# Reading the interface of a nanobody designed against a fly oligoribonuclease

The target is a probable oligoribonuclease from the Drosophila melanogaster group, possibly just one domain of it: MSTDIVWIDMDNSGSDPETDLILNFACFITDKDGNIKSVGPYFAINHPEEKFYKSGSFQMSVARELGVLDRCRNSSVKPEQAEDLMLNYLKNNVPRKACPIAGPFIHIDRVFIKKHMPSVDDYLNHDFVHLINFPNASLAMILFFNEKC

The starting binder is a 124-residue nanobody (VHH): QVKLEESGGGSVQTGGSLRLTCAASGRTISTHVVGWFRQAPGKEREFVSGISHDGGSTGYADSVKGRFTISRDNAKNTVDLQMNSLKPEDTAIYYCAAGYVESPSQLERFAAYWGQGTQVTVSS

Backbone model:
């Protein structure tokens, strides 16, 4: 059993995992105290252009304004590669099914992973770290995503 | 885990050439973006060059464009930096870095693995 935590955040094109896309990933690993052990994936996914026009969601309009769609269009990571990149990262850094996952919207993000990245879902532990129960883990996520250049 | 090892450093005269190799062991880096960074004494580490996982996209710092060429051989699990027309200003420790990122420009912040570095010295 591992006490390490897999931190995941993503932007999605909407709230329905059946019809909406994963637009990007950020992932890192900490110990139980929130110290970063591994810097992980950080990529947008280059979906076929027509897929972006199927959604008129609020999430999609925000993603467009924040430049997430531009990152998607310019990304070298295709949808079929994204799952392999994530699985490769996890296999290199954590034992199979050993570490709980955490993130600001992790329950929703896990459902998107299950639908769109089934090999990643199968590798991950089913346990969640709830941010309200682990203030130090929440701090680690904030520091990672807000780190200065 | 993945370990990166740089080789090919050394001393050359101004105008000379060196070829650096970043060799990965443990697991393949064929799915990674790979880059070279350098750090001169008393300076911060700076980006030199980077290459996408398939070799289709390359990037260079302005100070090395036209003189340095990055390439990769995924079958050998290596990334090379050919350095031509070397100048004393190129003197530094050169580091290899690899990451699960979308482009070489993201390696400075999001590289997952770094090598120990190899010294390059260019004399007048």
């Amino acid at each position: 059993m591992s006490t390490d935590i897999v931190w995941i955040d993503m932007d999605n094109s909407g709230s329905d995992p059946e019809t909406d896309l994963i637009l990007n990933f950020a992932c890192f690993i900490t110990d139980k105290d929130g110290n970063i052990k591994s810097v992980g994936p950080y990529f947008a996914i280059n979906h076929p252009e027509e897929k972006f026009y199927k959604s008129g969601s609020f999430q999609m309009s925000v993603a467009r304004e924040l430049g997430v769609l531009d990152r998607c269009r310019n990304s070298s990571v295709k949808p079929e590669q994204a799952e392999d990149l994530m699985l490769n990262y996890l296999k290199n850094n954590v034992p199979r099914k050993a570490c709980p996952i955490a993130g600001p919207f992790i329950h929703i993000d896990r459902v998107f992973i299950k639908k769109h990245m089934p090999s990643v879902d199968d590798y991950l532990n089913h346990d969640f770290v709830h941010l309200i129960n682990f203030p130090n883990a929440s701090l680690a996520m904030i520091l990672f995503f807000n780190e200065k250049c | 885990q993945v370990k990166l090892e740089e080789s090919g450093g050394g001393s050359v005269q101004t105008g000379g050439s060196l070829r650096l190799t970043c060799a990965a062991s443990g697991r393949t880096i064929s799915t990674h973006v790979v880059g070279w960074f350098r750090q001169a004494p008393g300076k911060e580490r700076e980006f030199v060059s980077g290459i996408s996982h398939d070799g289709g996209s390359t990037g260079y710092a302005d100070s090395v464009k036209g003189r340095f060429t990055i390439s990769r051989d995924n079958a050998k699990n290596t990334v090379d930096l050919q350095m031509n027309s070397l100048k004393p200003e190129d003197t530094a420790i050169y580091y290899c870095a690899a990451g699960y990122v979308e482009s070489p420009s993201q390696l400075e912040r999001f590289a997952a693995y770094w090598g120990q570095g190899t010294q390059v010295t260019v004399s007048s």

The site combines a strand (target S38 to A44), a helical face (Q81, L85, N88, Y89, N92, N93) and a loop (S75 to V77), with R71 and F144 on other helices. The nanobody reaches it mainly through CDR3. Numbering runs sequentially along each chain and follows no antibody scheme.

All structures and outcomes here are computed, and none comes from an experiment. Each variant is built on and compared with the working design, meaning the best one so far.

## 1. A112T

Binder A112, in CDR3, only grazes target V39. Threonine here brings a large predicted gain and becomes part of the working design.

T112 hydrogen-bonds to the backbone of V39 and packs against V39 and Y89. Threonine probably suits this strand edge because it offers both a hydroxyl for the backbone and a methyl for the nonpolar side chains. Elsewhere, binder Y100 adds a hydrogen bond to target N88 and binder F110 reaches target V39 and E147, while binder H53 loses its bond to target Q81.

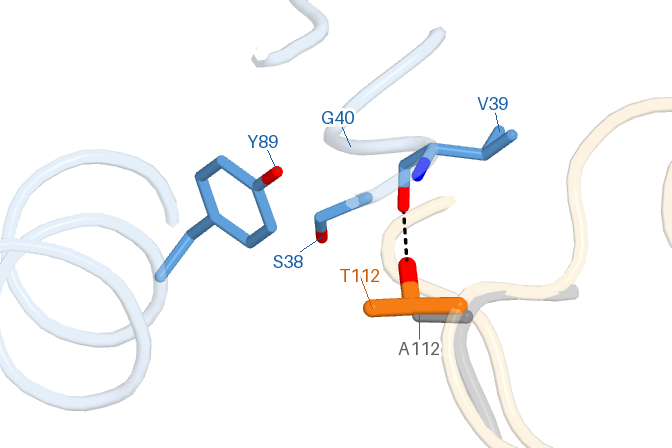
A112T, with the old side chain in gray, the new one in orange and target S38, V39, G40 and Y89 in blue. Here and below, any dashes link polar atoms that lie close in one sampled model; a bond that most other predictions lack is treated as absent in the text.

## 2. A111L + Y113R

These CDR3 positions flank T112. A111 brushes target V39, and Y113 hydrogen-bonds to target N93. The pair produces a large predicted loss.

The variant has no reliable pose, so its contacts cannot be read. Leucine may crowd the strand, or arginine may be a poor substitute for the tyrosine ring.

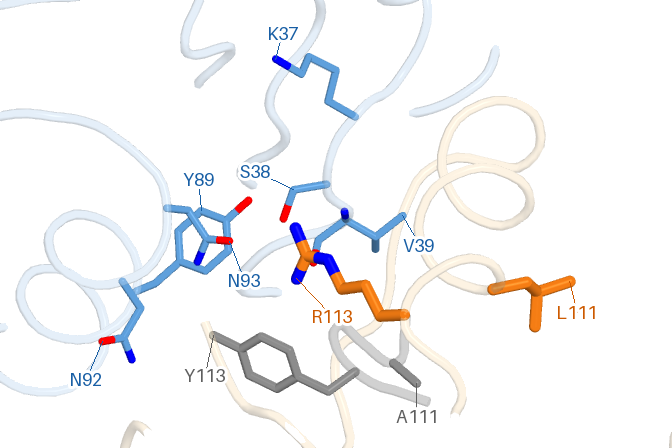
A111L + Y113R laid onto the earlier design's pose, near target V39, Y89, N92 and N93.

## 3. A111Y + Y113L

The same positions change, again starting from A111's faint contact with target V39 and Y113's bond to target N93. The predicted loss is large.

No convincing complex emerges. Leucine cannot supply a side-chain hydrogen bond, and tyrosine adds much bulk at 111. Both this variant and the previous one enlarge A111 while removing Y113, so the effects cannot be separated.

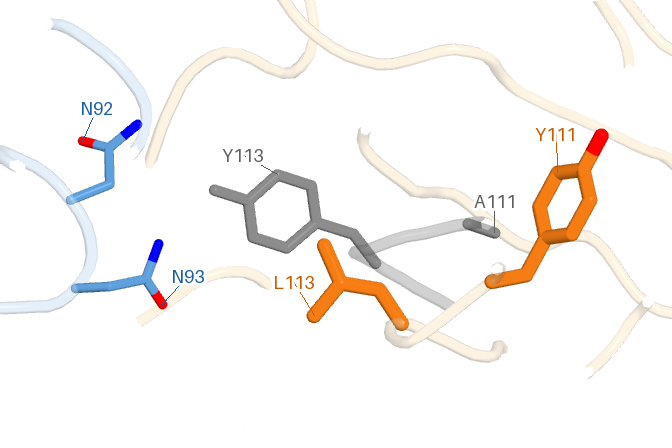
A111Y + Y113L, with target N92 and N93.

## 4. R109Y + Y113H

In CDR3, R109 forms a salt bridge with target E147, and Y113 bonds to target N93. Replacing both gives a large predicted loss.

The binder's placement becomes uncertain. Tyrosine lacks the charge for a salt bridge, and histidine may be too short to reach N93. With A111 intact this time, Y113 is the common suspect, although R109Y could be harmful by itself.

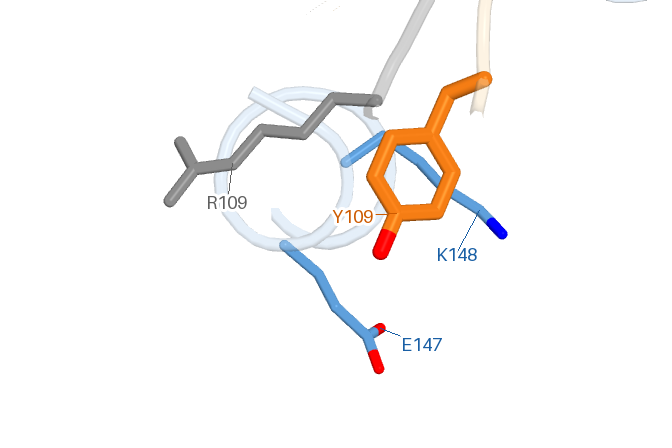
R109Y, with target E147 and K148.

## 5. Y100D

Binder Y100, in CDR3, packs against target P41, L85, N88 and Y89 and hydrogen-bonds to N88 and N92. Its backbone also pairs with that of target Y42. Aspartate alone causes a large predicted loss.

There is no dependable pose to inspect. The likely problem is that a short, charged side chain replaces a ring that fills the largely nonpolar space between strand and helix.

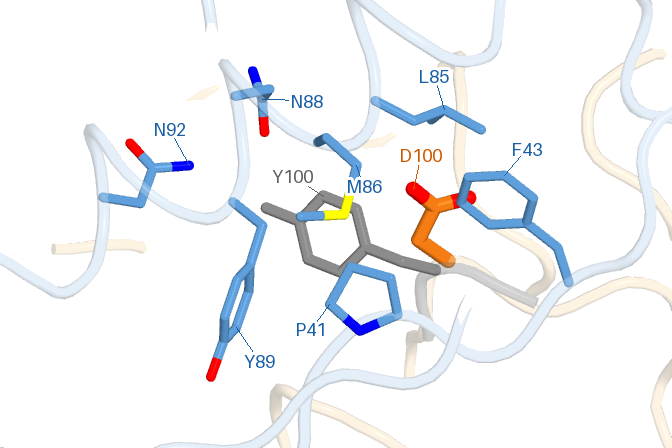
Y100D laid onto the earlier design's pose, among target P41, L85, N88, Y89 and N92.

## 6. T31I + E102D

T31, in CDR1, is just within reach of target L85. E102, in CDR3, packs on target F43 and S75, forms a salt bridge with R71 and hydrogen-bonds to the A44 backbone, while its own backbone bonds to S76. The result is a predicted gain, and both mutations join the working design.

I31 packs on L85 and N88, as suits a larger hydrophobic side chain facing a leucine. D102 keeps the glutamate's contacts and adds a backbone-to-backbone bond with S76, perhaps because the shorter acid draws the loop closer. Either mutation could be responsible.

Binder H53 also regains its bond to target Q81, and binder V101 packs on target Y42. The Y100 bond to target N92 and the F110 contact with target E147 disappear.

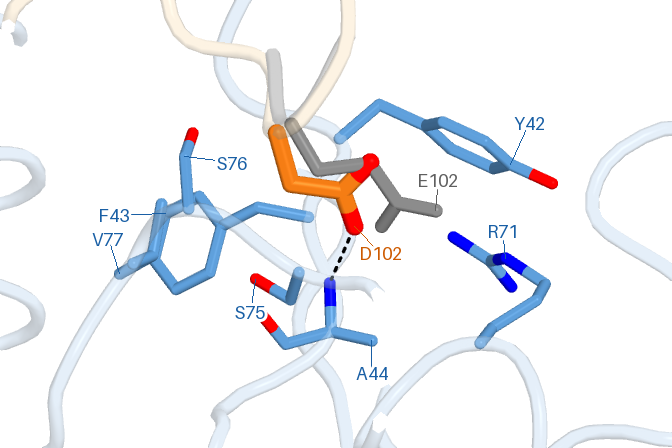
E102D, with target F43, A44, R71, S75 and S76.

## 7. H53L + F110M

H53, in CDR2, rests against target S76 and Q81 and hydrogen-bonds to Q81. F110, in CDR3, packs on target V39, Y42 and F144. Together the mutations give a predicted loss.

L53 makes only a glancing contact with Q81. M110 keeps the phenylalanine's partners, and binder Y100 recovers its bond to target N92. Leucine looks mismatched to the polar patch, though methionine may also fit the aromatic cluster less snugly than a ring does.

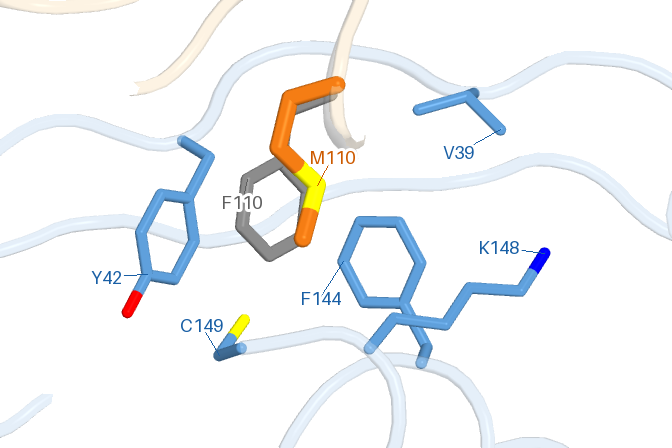
F110M, with target V39, Y42 and F144.

## 8. R27Y + V101F

R27, in CDR1, hydrogen-bonds to target N92, and V101, in CDR3, packs on target Y42. With aromatics at both positions, the predicted loss is large.

No pose is well supported. V101 lies between Y100 and D102, which both bond to the target strand's backbone, so phenylalanine might push that segment out of place. A contribution from Y27 cannot be excluded.

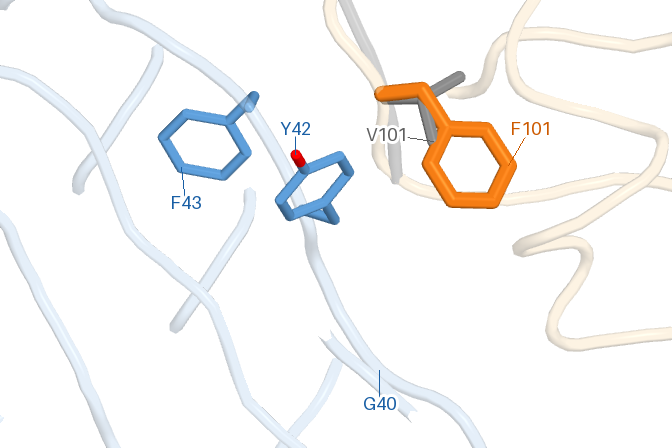
V101F, with target G40, Y42 and F43.

## 9. Y100W + D102E

Binder Y100 sits between target P41 and the helix and bonds to N88, while binder D102 engages target F43, A44, R71, S75 and S76. This combination leads to a large predicted loss.

The complex no longer has a trustworthy arrangement. Since glutamate at 102 was compatible with a pose earlier, tryptophan is the likelier cause. It may be too broad for the tyrosine's space, but it is not tested alone here.

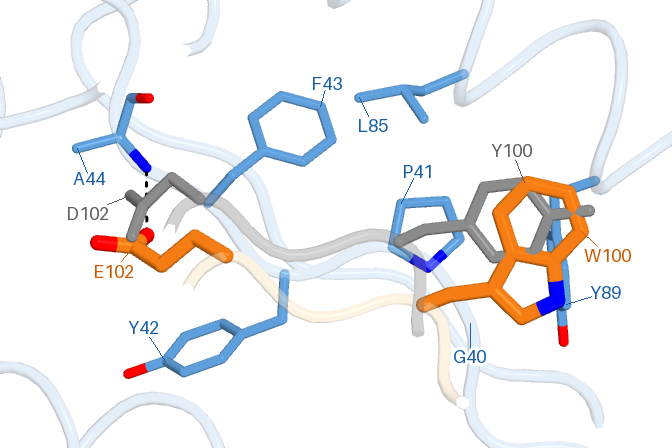
Y100W + D102E, with target P41, Y42, F43, A44, L85 and Y89.

## 10. S52K + Y100H

S52, in CDR2, has a marginal contact with target S76, and Y100 packs on target P41, L85, N88 and Y89. A large predicted loss follows.

Again the binder cannot be placed reliably. Histidine is smaller and more polar than tyrosine and may fill the site poorly. The long, charged lysine could also interfere near the target loop.

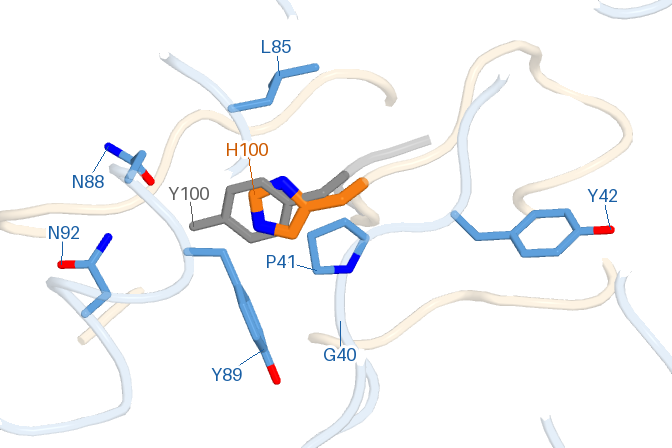
Y100H laid onto the earlier design's pose, near target P41, L85, N88 and Y89.

## 11. R27V + Q106L

R27, in CDR1, hydrogen-bonds to target N92, and Q106, in CDR3, lies against target Y42. The pair yields a predicted gain and is carried into the working design.

V27 gives up the hydrogen bond and only skims N88 and N92, so that bond appears dispensable. L106 still packs on Y42, and a nonpolar side chain may suit the ring better than an amide does. The contacts alone don't explain the gain or show which mutation supplies it.

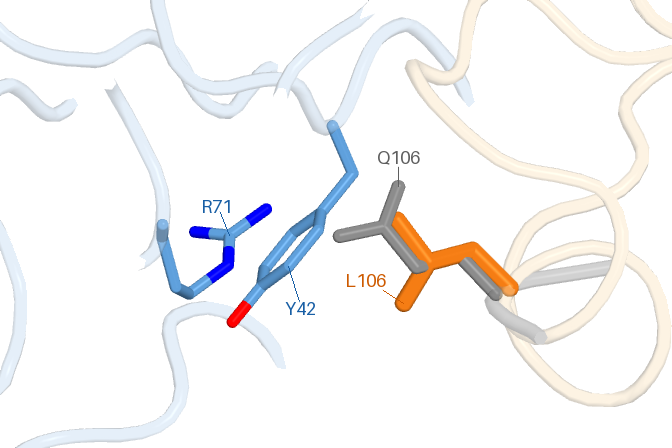
Q106L, with target Y42 and R71.

## 12. L106A + Y113H

Binder L106 packs on target Y42, and binder Y113 hydrogen-bonds to target N93. Shortening both comes with a large predicted loss.

A106 still touches Y42, though with less surface to offer, and H113 makes no stable contact with the target. This fits the idea that tyrosine's reach matters at 113, but reduced packing at 106 may share the blame.

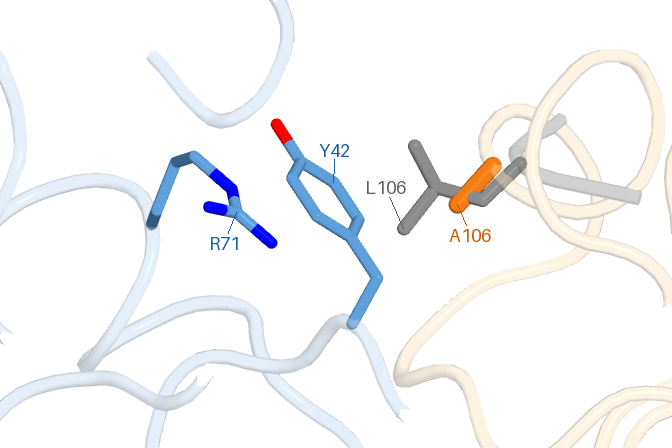
L106A, with target Y42 and R71.

## 13. Y100N

Binder Y100 contacts target P41, L85, N88 and Y89, with its backbone paired to Y42. For asparagine alone, the prediction is a large loss.

N100 retains the backbone pairing, packs on P41 and L85 and hydrogen-bonds to the L85 backbone. However, it no longer packs on N88 or Y89, and the bond to N88 is gone. Backbone pairing and a new polar contact apparently cannot make up for the ring.

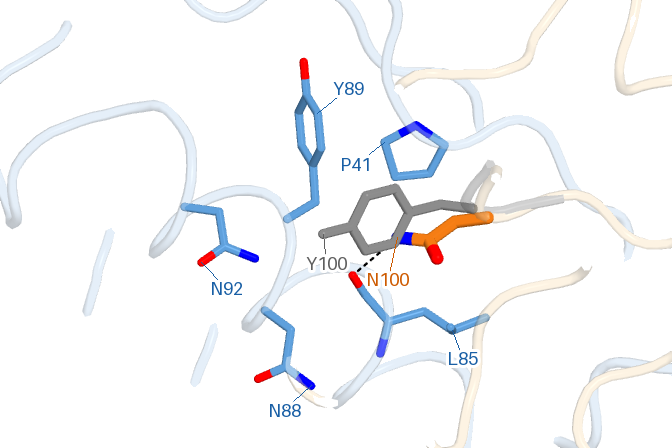
Y100N, with target P41, L85, N88, Y89 and N92.

## 14. L106Y + T112N

Binder L106 lies on target Y42, while binder T112 bonds to the backbone of target V39 and packs on V39 and Y89. The outcome is a large predicted loss.

Y106 keeps the Y42 contact and adds packing and a hydrogen bond with R71. N112 bonds to S38 and still touches Y89 but lets go of V39, and neighboring Y113 loses its bond to target N93. Given what threonine achieved alone, the disruption around 112 is the more plausible cause, although Y106 is not cleared.

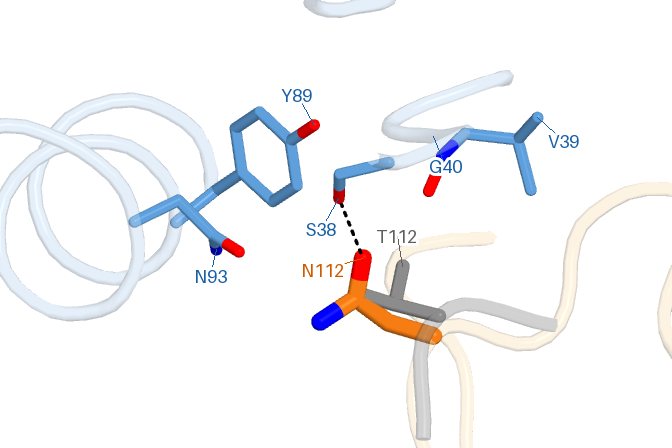
T112N, with target S38, V39, G40, Y89 and N93.

## 15. Y100K

Lysine replaces binder Y100, whose side chain packs on target P41, L85, N88 and Y89 and bonds to N88. This makes for a large predicted loss.

No credible pose remains. Lysine has length but no flat ring, and it would put a charge among mostly nonpolar neighbors. Taken with the other substitutions here, this suggests a site matched to tyrosine's size and shape.

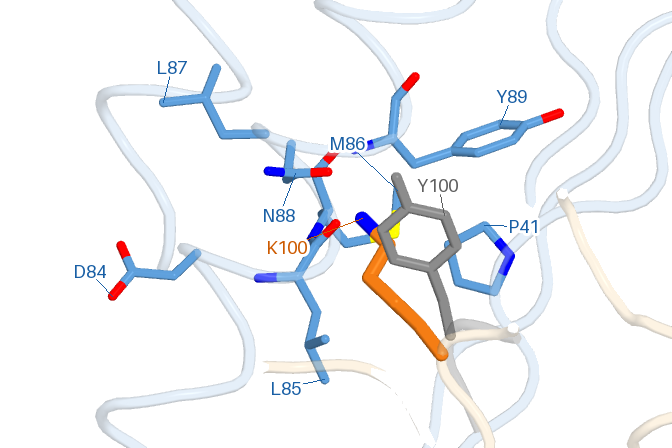
Y100K laid onto the earlier design's pose, among target P41, D84, L85, N88 and Y89.

## What this target wants from a binder

The best design is variant 11, carrying R27V + T31I + E102D + Q106L + A112T: QVKLEESGGGSVQTGGSLRLTCAASGVTISIHVVGWFRQAPGKEREFVSGISHDGGSTGYADSVKGRFTISRDNAKNTVDLQMNSLKPEDTAIYYCAAGYVDSPSLLERFATYWGQGTQVTVSS

It is a large predicted gain over the start, and its interface is modelled with confidence.

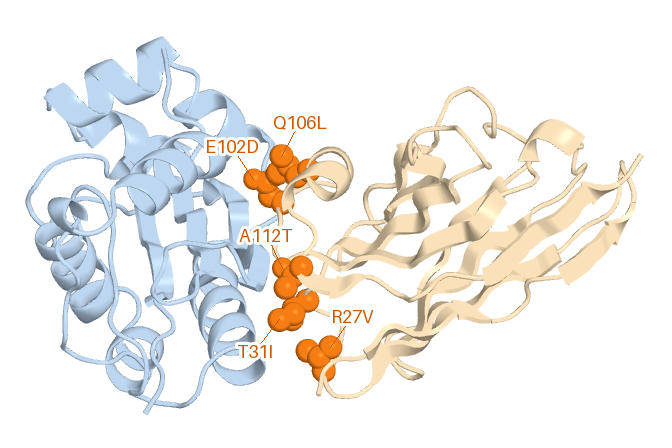
The final complex, with the target in pale blue, the binder in pale orange and the side chains that differ from the start as orange spheres.

The predictions favor a CDR3 that bonds to the backbone of the target strand and packs against the side chains around it. The firmest evidence is for binder Y100, filling the space among target P41, L85, N88 and Y89, and binder T112, combining a backbone hydrogen bond with packing at target V39. They also favor an acid at binder 102 facing target R71, and nonpolar V101, L106 and F110 around target Y42. At the margins, they favor hydrophobic I31 against target L85, polar H53 toward target Q81 and Y113 reaching target N93. These preferences rest on paired mutations and are less certain.

The clearest thing to avoid is replacing binder Y100, where charged, smaller polar and bulkier residues all appear in large predicted losses. The same holds for variants that remove Y113 or enlarge A111 or V101, though always alongside another mutation. Extra hydrogen bonds seem a poor trade when they cost the packing at 100 or the hold on the strand at 112.